# Mutating a minibinder against a GspE N-terminal domain

The starting design was a helical minibinder of 65 residues. Its target was a type II secretion system protein GspE N-terminal domain-containing protein from unclassified Candidatus Dependentiae, possibly represented here by a single domain.

Target sequence: MAQETFVQKFADILVKQGSIEAKDLETIHVSFADAPQDYFDDFLLEEGLVEESDLLRALSTYYQVPALDVTGQFVDTFLLRKFPKDFLLRNVILPFEVDGDMLIVVANQPEQEGLESAIREYVSYDVAYMVGLRKDITDAIKEFYDRSLTESTDDSGSL

Starting binder: MPSEEEEEEEEEAEIRAKRILKLIIKYAPEEDYLKIAEKFAKRMKDEGFYKFLLKDLEEYLEKKN

The two are predicted to dock like this:
Amino acid sequence: MAQETFVQKFADILVKQGSIEAKDLETIHVSFADAPQDYFDDFLLEEGLVEESDLLRALSTYYQVPALDVTGQFVDTFLLRKFPKDFLLRNVILPFEVDGDMLIVVANQPEQEGLESAIREYVSYDVAYMVGLRKDITDAIKEFYDRSLTESTDDSGSL
Amino acid sequence: MPSEEEEEEEEEAEIRAKRILKLIIKYAPEEDYLKIAEKFAKRMKDEGFYKFLLKDLEEYLEKKN
């Protein structure tokens, strides 16, 4: 299963970078097997076993793309709405910025097979990836995609 | 006519290379800079972009040292 390969390699990166100790790996894997989280990086984050910045650094090394902490970043609602919301949530991707003919996408799994082709069904940009945490990407989609019922990007003082 | 179009494409590639280098420097571990730059270049399939990106990265690393 692809998640098993990720778990082993990602844990090795975390040990190499000093974010977890090798002696703790067996306990961590046993705890993950019993955890409600489906994904190892989510488990490590939610259990407080690894700091967010360390997870992002390890993800950058694993996928060989830059990592972005999307919390607090401005996200263009009009860019998001070029895609169905469920497509963004299902693939865990955040269209983040357009730079000429390039779309920068923050993805939790930038190596998903067919992801670039699926994105290009909605837009005609070349795609460049950064990696981010699933929780942060999901939260950003929910926060920015459904900005509606008042004004385009901001609420007015008329709430 | 082809020369005008080619010059515009090179200018865009040069600008994009500078922006991508900034992303790499800001958001990636230094030991991964070259590998990440090469991965971006392969995805873009743009030889001008690749040349500019690698040149800019080398200049950055040379100035840093």
């Amino acid at each position: 299963m692809a998640q098993e390969t990720f778990v082993q390699k990602f844990a090795d990166i975390l040990v190499k970078q000093g974010s977890i100790e090798a002696k703790d790996l067996e306990t961590i894997h046993v705890s993950f097997a019993d955890a409600p989280q489906d994904y190892f990086d989510d488990f490590l984050l939610e259990e407080g076993l690894v700091e967010e910045s360390d997870l992002l650094r390890a993800l950058s090394t694993y996928y060989q793309v830059p990592a972005l902490d999307v919390t607090g970043q401005f996200v263009d609602t009009f860019l998001l709405r070029k895609f169905p919301k469920d497509f963004l949530l299902r693939n865990v991707i955040l269209p983040f910025e357009v730079d000429g003919d390039m779309l920068i996408v923050v993805a939790n799994q930038p190596e998903q097979e067919g992801l670039e082709s699926a994105i290009r069904e909605y837009v005609s940009y070349d795609v460049a990836y950064m990696v981010g945490l699933r929780k942060d990407i999901t939260d950003a989609i929910k926060e920015f995609y459904d900005r509606s019922l008042t004004e385009s990007t901001d609420d007015s003082g008329s709430l | 006519m082809p020369s005008e179009e080619e010059e515009e494409e090179e200018e865009e590639a040069e600008i994009r290379a500078k922006r991508i280098l900034k992303l790499i420097i800001k958001y990636a571990p230094e030991e991964d800079y070259l590998k990440i730059a090469e991965k971006f270049a392969k995805r873009m399939k743009d030889e001008g972009f690749y040349k500019f990106l690698l040149k800019d990265l080398e200049e950055y690393l040379e100035k840093k040292n």

The binder's first helix laid Ile20, Leu23 and Tyr27 against a surface including target Pro66, Leu68, Met102 and Met130, while Arg16 and Arg19 paired with target aspartates. Its second helix ran along the target loop from Gln64 to Pro66, with Arg43 reaching target Glu116 and Val127.

Every structure and effect on binding below was a computational prediction, not a measurement. Each round mutated the best design so far, called the reference.

## Round 1: Pro29Leu

Judged against the reference, Pro29Leu was predicted to diminish binding. The proline, in the binder's loop between the first two helices, had only grazed target Arg57, Ser60 and Thr61. The variant could not be placed reliably, and such light contacts did not explain why.

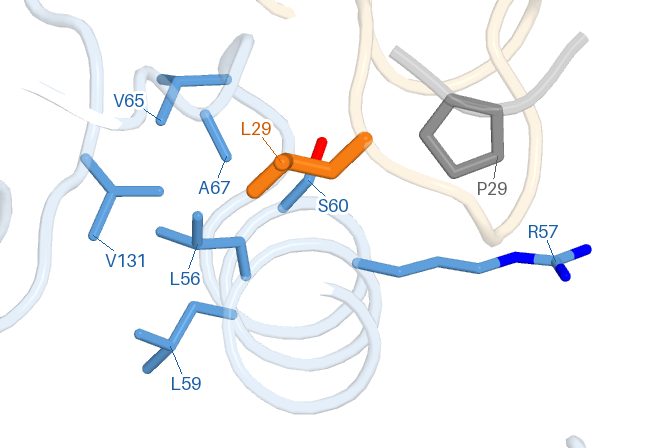
Pro29Leu laid onto the earlier pose near target Arg57 and Ser60, with the old side chain gray, the new one orange and target residues blue. These views use one predicted model apiece and draw its polar contacts as dashes; the discussion ignores those that don't recur across predictions.

## Round 2: Ile36Gln

The Ile36Gln variant seemed, in the model, to bind less strongly than the reference. From the second helix, isoleucine had rested against target Gln64, Val65 and Pro66. Glutamine left the pose uncertain, probably because a polar amide suited this largely nonpolar contact poorly.

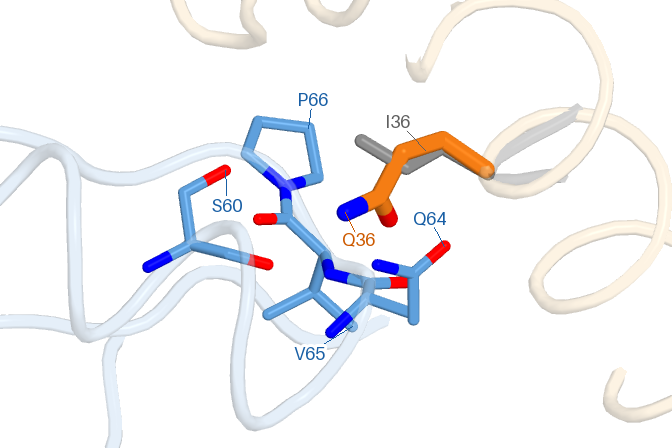
Ile36Gln laid onto the earlier pose beside target Gln64, Val65 and Pro66.

## Round 3: Lys39Glu

The Lys39Glu mutant looked like a step backward in predicted binding. This second-helix lysine had hydrogen-bonded to the backbone of target Tyr63 and paired with target Glu111. Glutamate could supply neither interaction and may have been repelled; no dependable pose emerged.

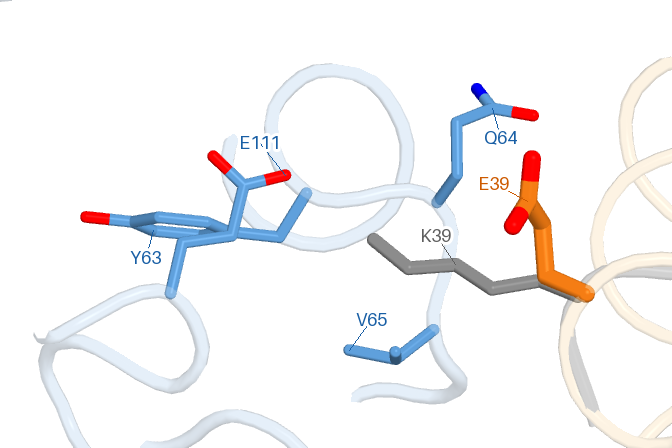
Lys39Glu laid onto the earlier pose near target Tyr63 and Glu111.

## Round 4: Glu12Arg

The Glu12Arg variant, set against the reference, was a stronger predicted binder and became the new reference. Neither side chain at this first-helix position touched the target consistently. The pose shifted, however: binder Arg16 left target Asp101 and Met102 for Asp99, and binder Leu23 reached target Leu68. Replacing negative charge with positive may have eased the approach to this acidic edge.

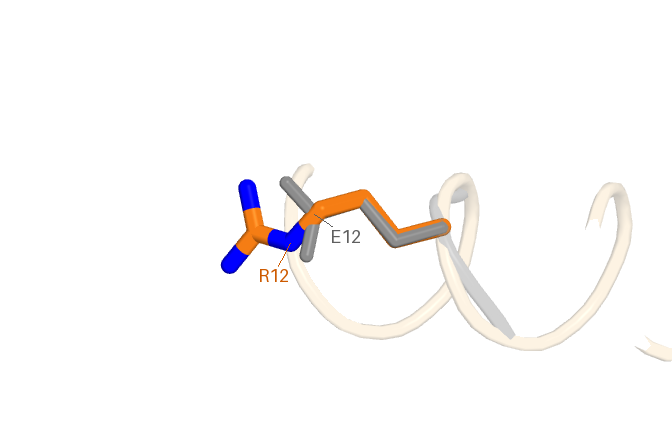
Glu12Arg with the old binder laid onto the new pose and no target residue close enough to draw.

## Round 5: Lys39Phe

Compared with the reference, Lys39Phe was predicted to diminish binding greatly. Lysine had kept its hydrogen bond to the backbone of target Tyr63 and lain against target Gln64. The variant lacked a convincing pose, perhaps because a bulky ring could not donate that bond.

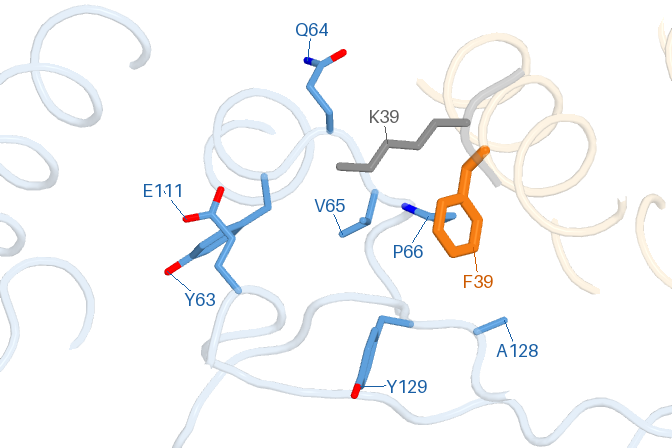
Lys39Phe near target Tyr63, Gln64 and Val65.

## Round 6: Ile24Phe

The Ile24Phe variant appeared to bind far less strongly in the prediction. Isoleucine, on the first helix, had met target Pro66. Phenylalanine was also hydrophobic, yet its placement was unreliable, suggesting too little room for the larger side chain.

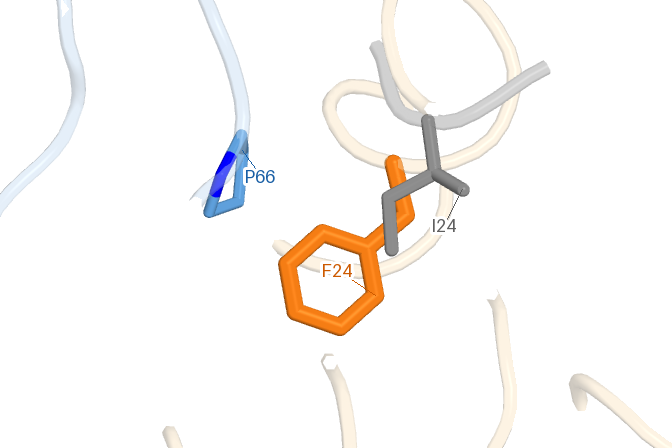
Ile24Phe beside target Pro66.

## Round 7: Tyr27Phe, Arg43Lys and Leu54Lys

The mutant combining Tyr27Phe, Arg43Lys and Leu54Lys looked like a large computed setback. Tyr27 had contacted target Leu56 and Ala67, and Arg43 had bonded to target Glu116 and the Val127 backbone. Leu54, in the third helix, had no consistent target contact. No trustworthy pose remained, and the loss of a hydroxyl, a guanidinium group or a hydrophobic side chain could each have contributed.

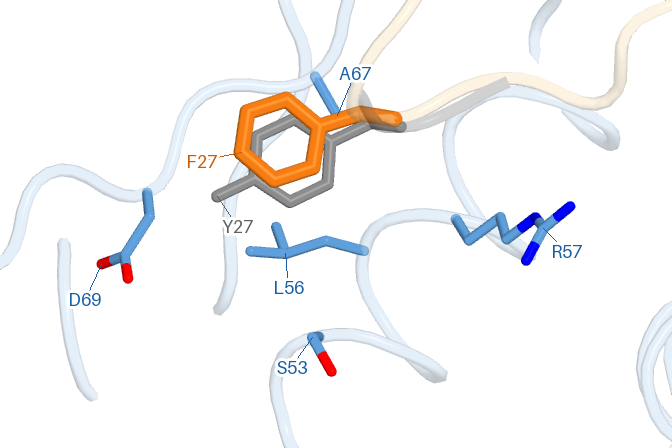
Tyr27Phe laid onto the earlier pose near target Leu56, Ala67 and Asp69.

## Round 8: Pro29Lys, Phe40Thr and Arg43Phe

The variant with Pro29Lys, Phe40Thr and Arg43Phe was a far weaker predicted binder than the reference. It removed the second-helix ring lying on target Pro66, Ala128 and Met130, gave up the polar bonds of Arg43, and put positive charge where the loop had brushed target Arg57. Its pose was unresolved, and no single mutation could be blamed.

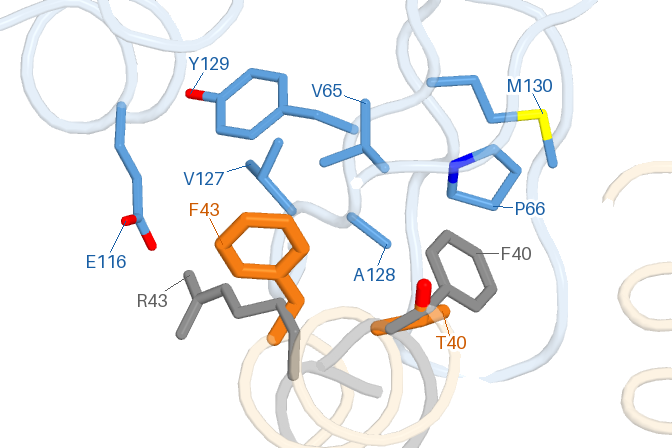
Arg43Phe and Phe40Thr near target Pro66, Glu116, Ala128 and Met130.

## Round 9: Arg16His

Judged against the reference, Arg16His sharply reduced predicted binding. The first-helix arginine had leaned on target Asp99 and formed a salt bridge with it. Histidine, shorter, more rigid and usually uncharged, may have fitted that site poorly, and the model found no reliable pose.

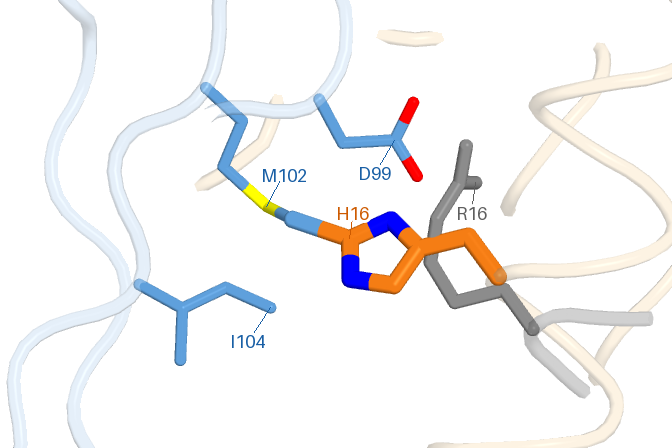
Arg16His near target Asp99, Met102 and Ile104.

## Round 10: Phe40Thr

Phe40Thr alone seemed to weaken modelled binding. Where phenylalanine had covered target Pro66, Ala128 and Met130, threonine merely brushed target Gln64. The pose moved, and binder Asp32 and Arg43 lost hydrogen bonds to target Gln64 and Val127, respectively. The ring evidently helped seat the whole helix.

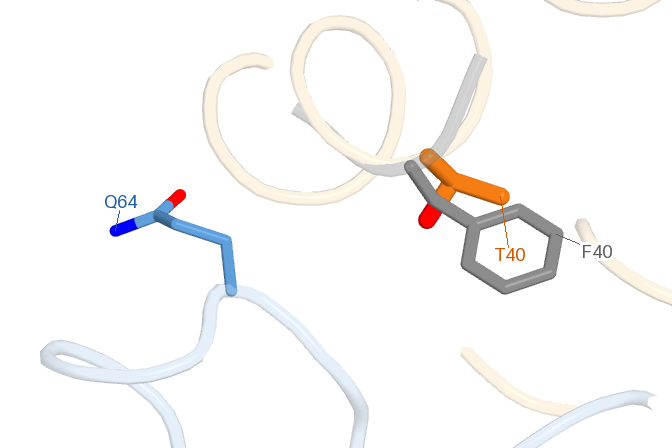
Phe40Thr near target Gln64, with the old binder laid onto the new pose.

## Round 11: Leu23Asn

The Leu23Asn mutant looked like a large improvement in predicted binding and became the reference. On the first helix, leucine had pressed against target Leu68 and Met130; asparagine touched these and Ala67 only lightly. Binder Arg43 gained contact with target Met102, while binder Lys39 stopped packing against target Gln64. These changes did not readily explain the gain, although an amide might have suited the nearby target backbone.

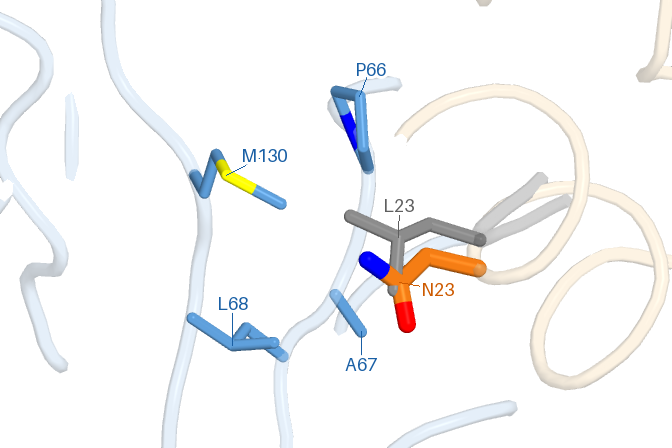
Leu23Asn near target Ala67, Leu68 and Met130.

## Round 12: Ile36Met, Arg43Lys and Met44Leu

The variant with Ile36Met, Arg43Lys and Met44Leu was a much weaker computed binder than the reference. Met36 preserved the isoleucine's contacts. Lys43 kept target Ala128 but lost Met102, Glu116 and Val127, while Leu44 kept target Met102 but lost Asp99 and Ile104. Reduced reach at the end of the second helix was a plausible cause, though neither shortening was tested alone.

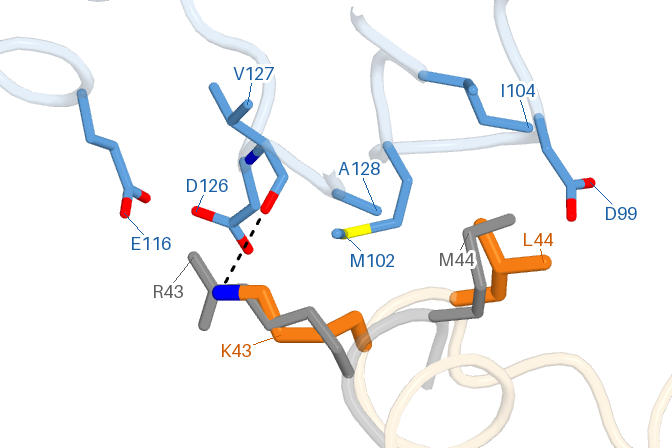
Arg43Lys and Met44Leu near target Met102, Ile104, Glu116 and Ala128.

## Round 13: Arg19Lys, Lys39Asn and Arg43Met

Together, Arg19Lys, Lys39Asn and Arg43Met were predicted to improve binding, and all were carried forward. On the first helix, Lys19 lost the arginine's salt bridge to target Glu97. Asn39 retained a hydrogen bond to the backbone of target Gln64, though not Tyr63. Met43 gave up polar bonds and lay against target Val65, Ala128 and Tyr129.

Elsewhere, binder Asn23 now bonded to the backbone of target Ala67, binder Asp32 bonded to target Thr61, and binder Asp46 no longer crowded the like charge of target Asp99. Better overall fit apparently outweighed the lost salt bridges, but the credit could not be divided.

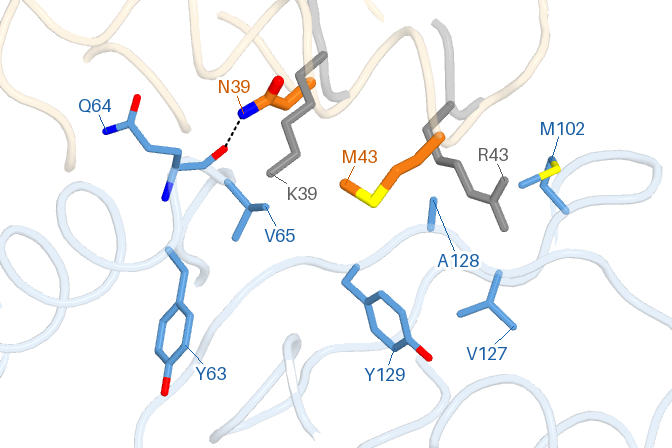
Arg43Met and Lys39Asn near target Gln64, Val65, Ala128 and Tyr129.

## Round 14: Asp32Asn

The Asp32Asn variant seemed, computationally, to bind about as strongly as the reference, which was retained. This second-helix aspartate had hydrogen-bonded to target Thr61 and Gln64; asparagine kept only the bond to Thr61. The negative charge appeared dispensable.

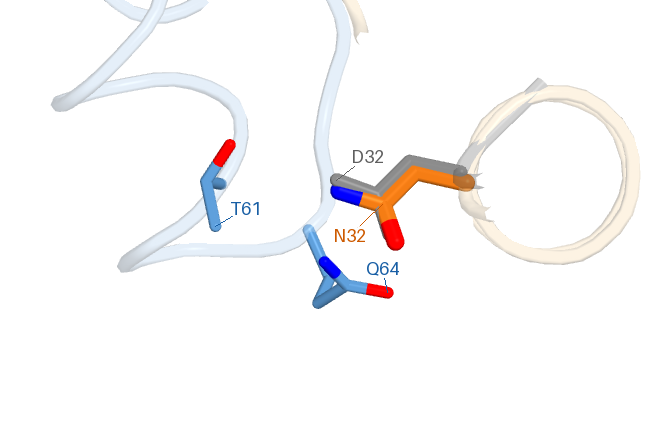
Asp32Asn beside target Thr61 and Gln64.

## Round 15: Gly48Tyr

The Gly48Tyr mutant looked neutral for predicted binding and was not kept. Neither residue at this third-helix position made lasting target contact, so the added ring presumably had nothing to engage.

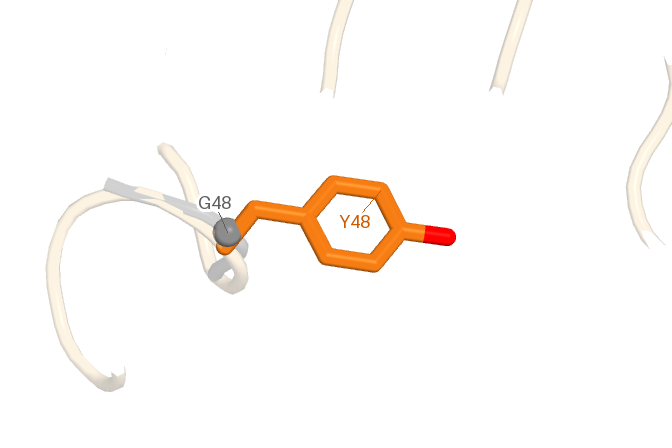
Gly48Tyr, with no target residue close enough to draw.

## Round 16: Arg16Leu, Ala28Gly and Pro29Glu

The variant with Arg16Leu, Ala28Gly and Pro29Glu was a roughly equivalent predicted binder, and the reference stood. Leu16 lost the salt bridge to target Asp99 but lay against it and Ile104. In the loop, Gly28 lost a backbone hydrogen bond to target Arg57, while Glu29 gained a salt bridge to that arginine. Gains and losses may have cancelled.

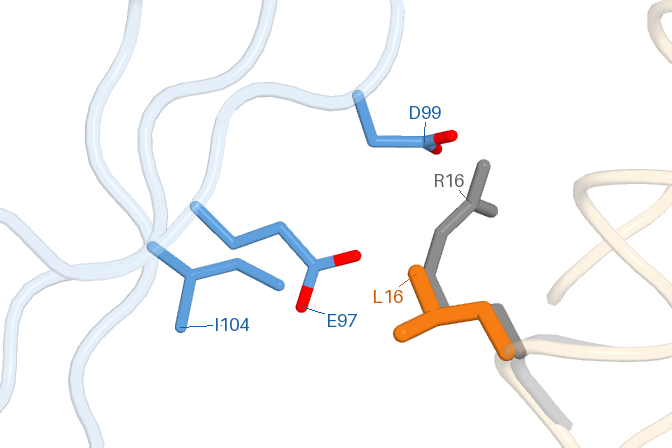
Arg16Leu near target Glu97, Asp99 and Ile104.

## Round 17: Glu30Pro

Judged against the reference, Glu30Pro left predicted binding essentially unchanged and was not adopted. Neither side chain engaged the target steadily. Proline was probably tolerated because this position began the second helix, where it causes little disruption.

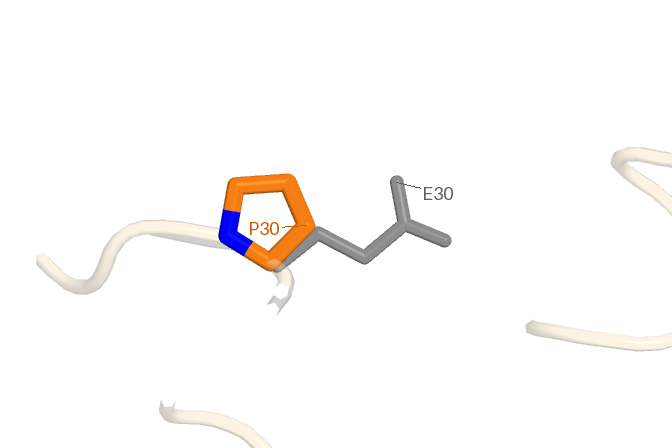
Glu30Pro, with no target residue near enough to draw.

## What the target wanted from a binder

The best design came from round 13 and carried Glu12Arg, Arg19Lys, Leu23Asn, Lys39Asn and Arg43Met. Its interface was modelled with confidence, and its predicted binding far exceeded that of the start.

Final binder: MPSEEEEEEEERAEIRAKKILKNIIKYAPEEDYLKIAENFAKMMKDEGFYKFLLKDLEEYLEKKN

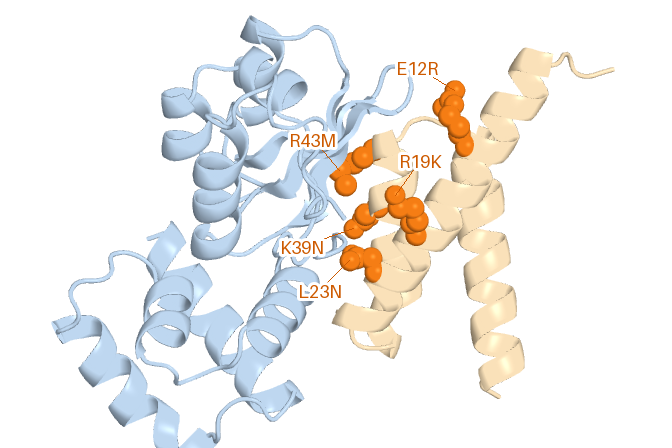
The final complex, with the target pale blue, the binder pale orange and side chains that differ from the start as orange spheres.

The predictions favored a hydrophobic center of well-matched shapes. Binder Ile24, Ile36 and Phe40 gathered around target Pro66, with Phe40, Met43 and Met44 covering the strand surface around target Ala128. Binder Tyr27 lay against target Leu56, Ala67 and Asp69.

Around that center, the predictions favored asparagines at binder positions 23 and 39, bonding to the backbone of target Ala67 and Gln64. At position 32, either aspartate or asparagine could bond to target Thr61. Positive charge suited the acidic edge, where binder Arg12 and Arg16 both finally paired with target Asp99, although leucine at 16 was tolerated alongside other mutations.

The predictions argued against leucine at binder position 29, histidine at 16, phenylalanine at 24, glutamine at 36, glutamate or phenylalanine at 39, and threonine at 40. Lysine at 43 remained suspect, having appeared only in combinations that scored far worse.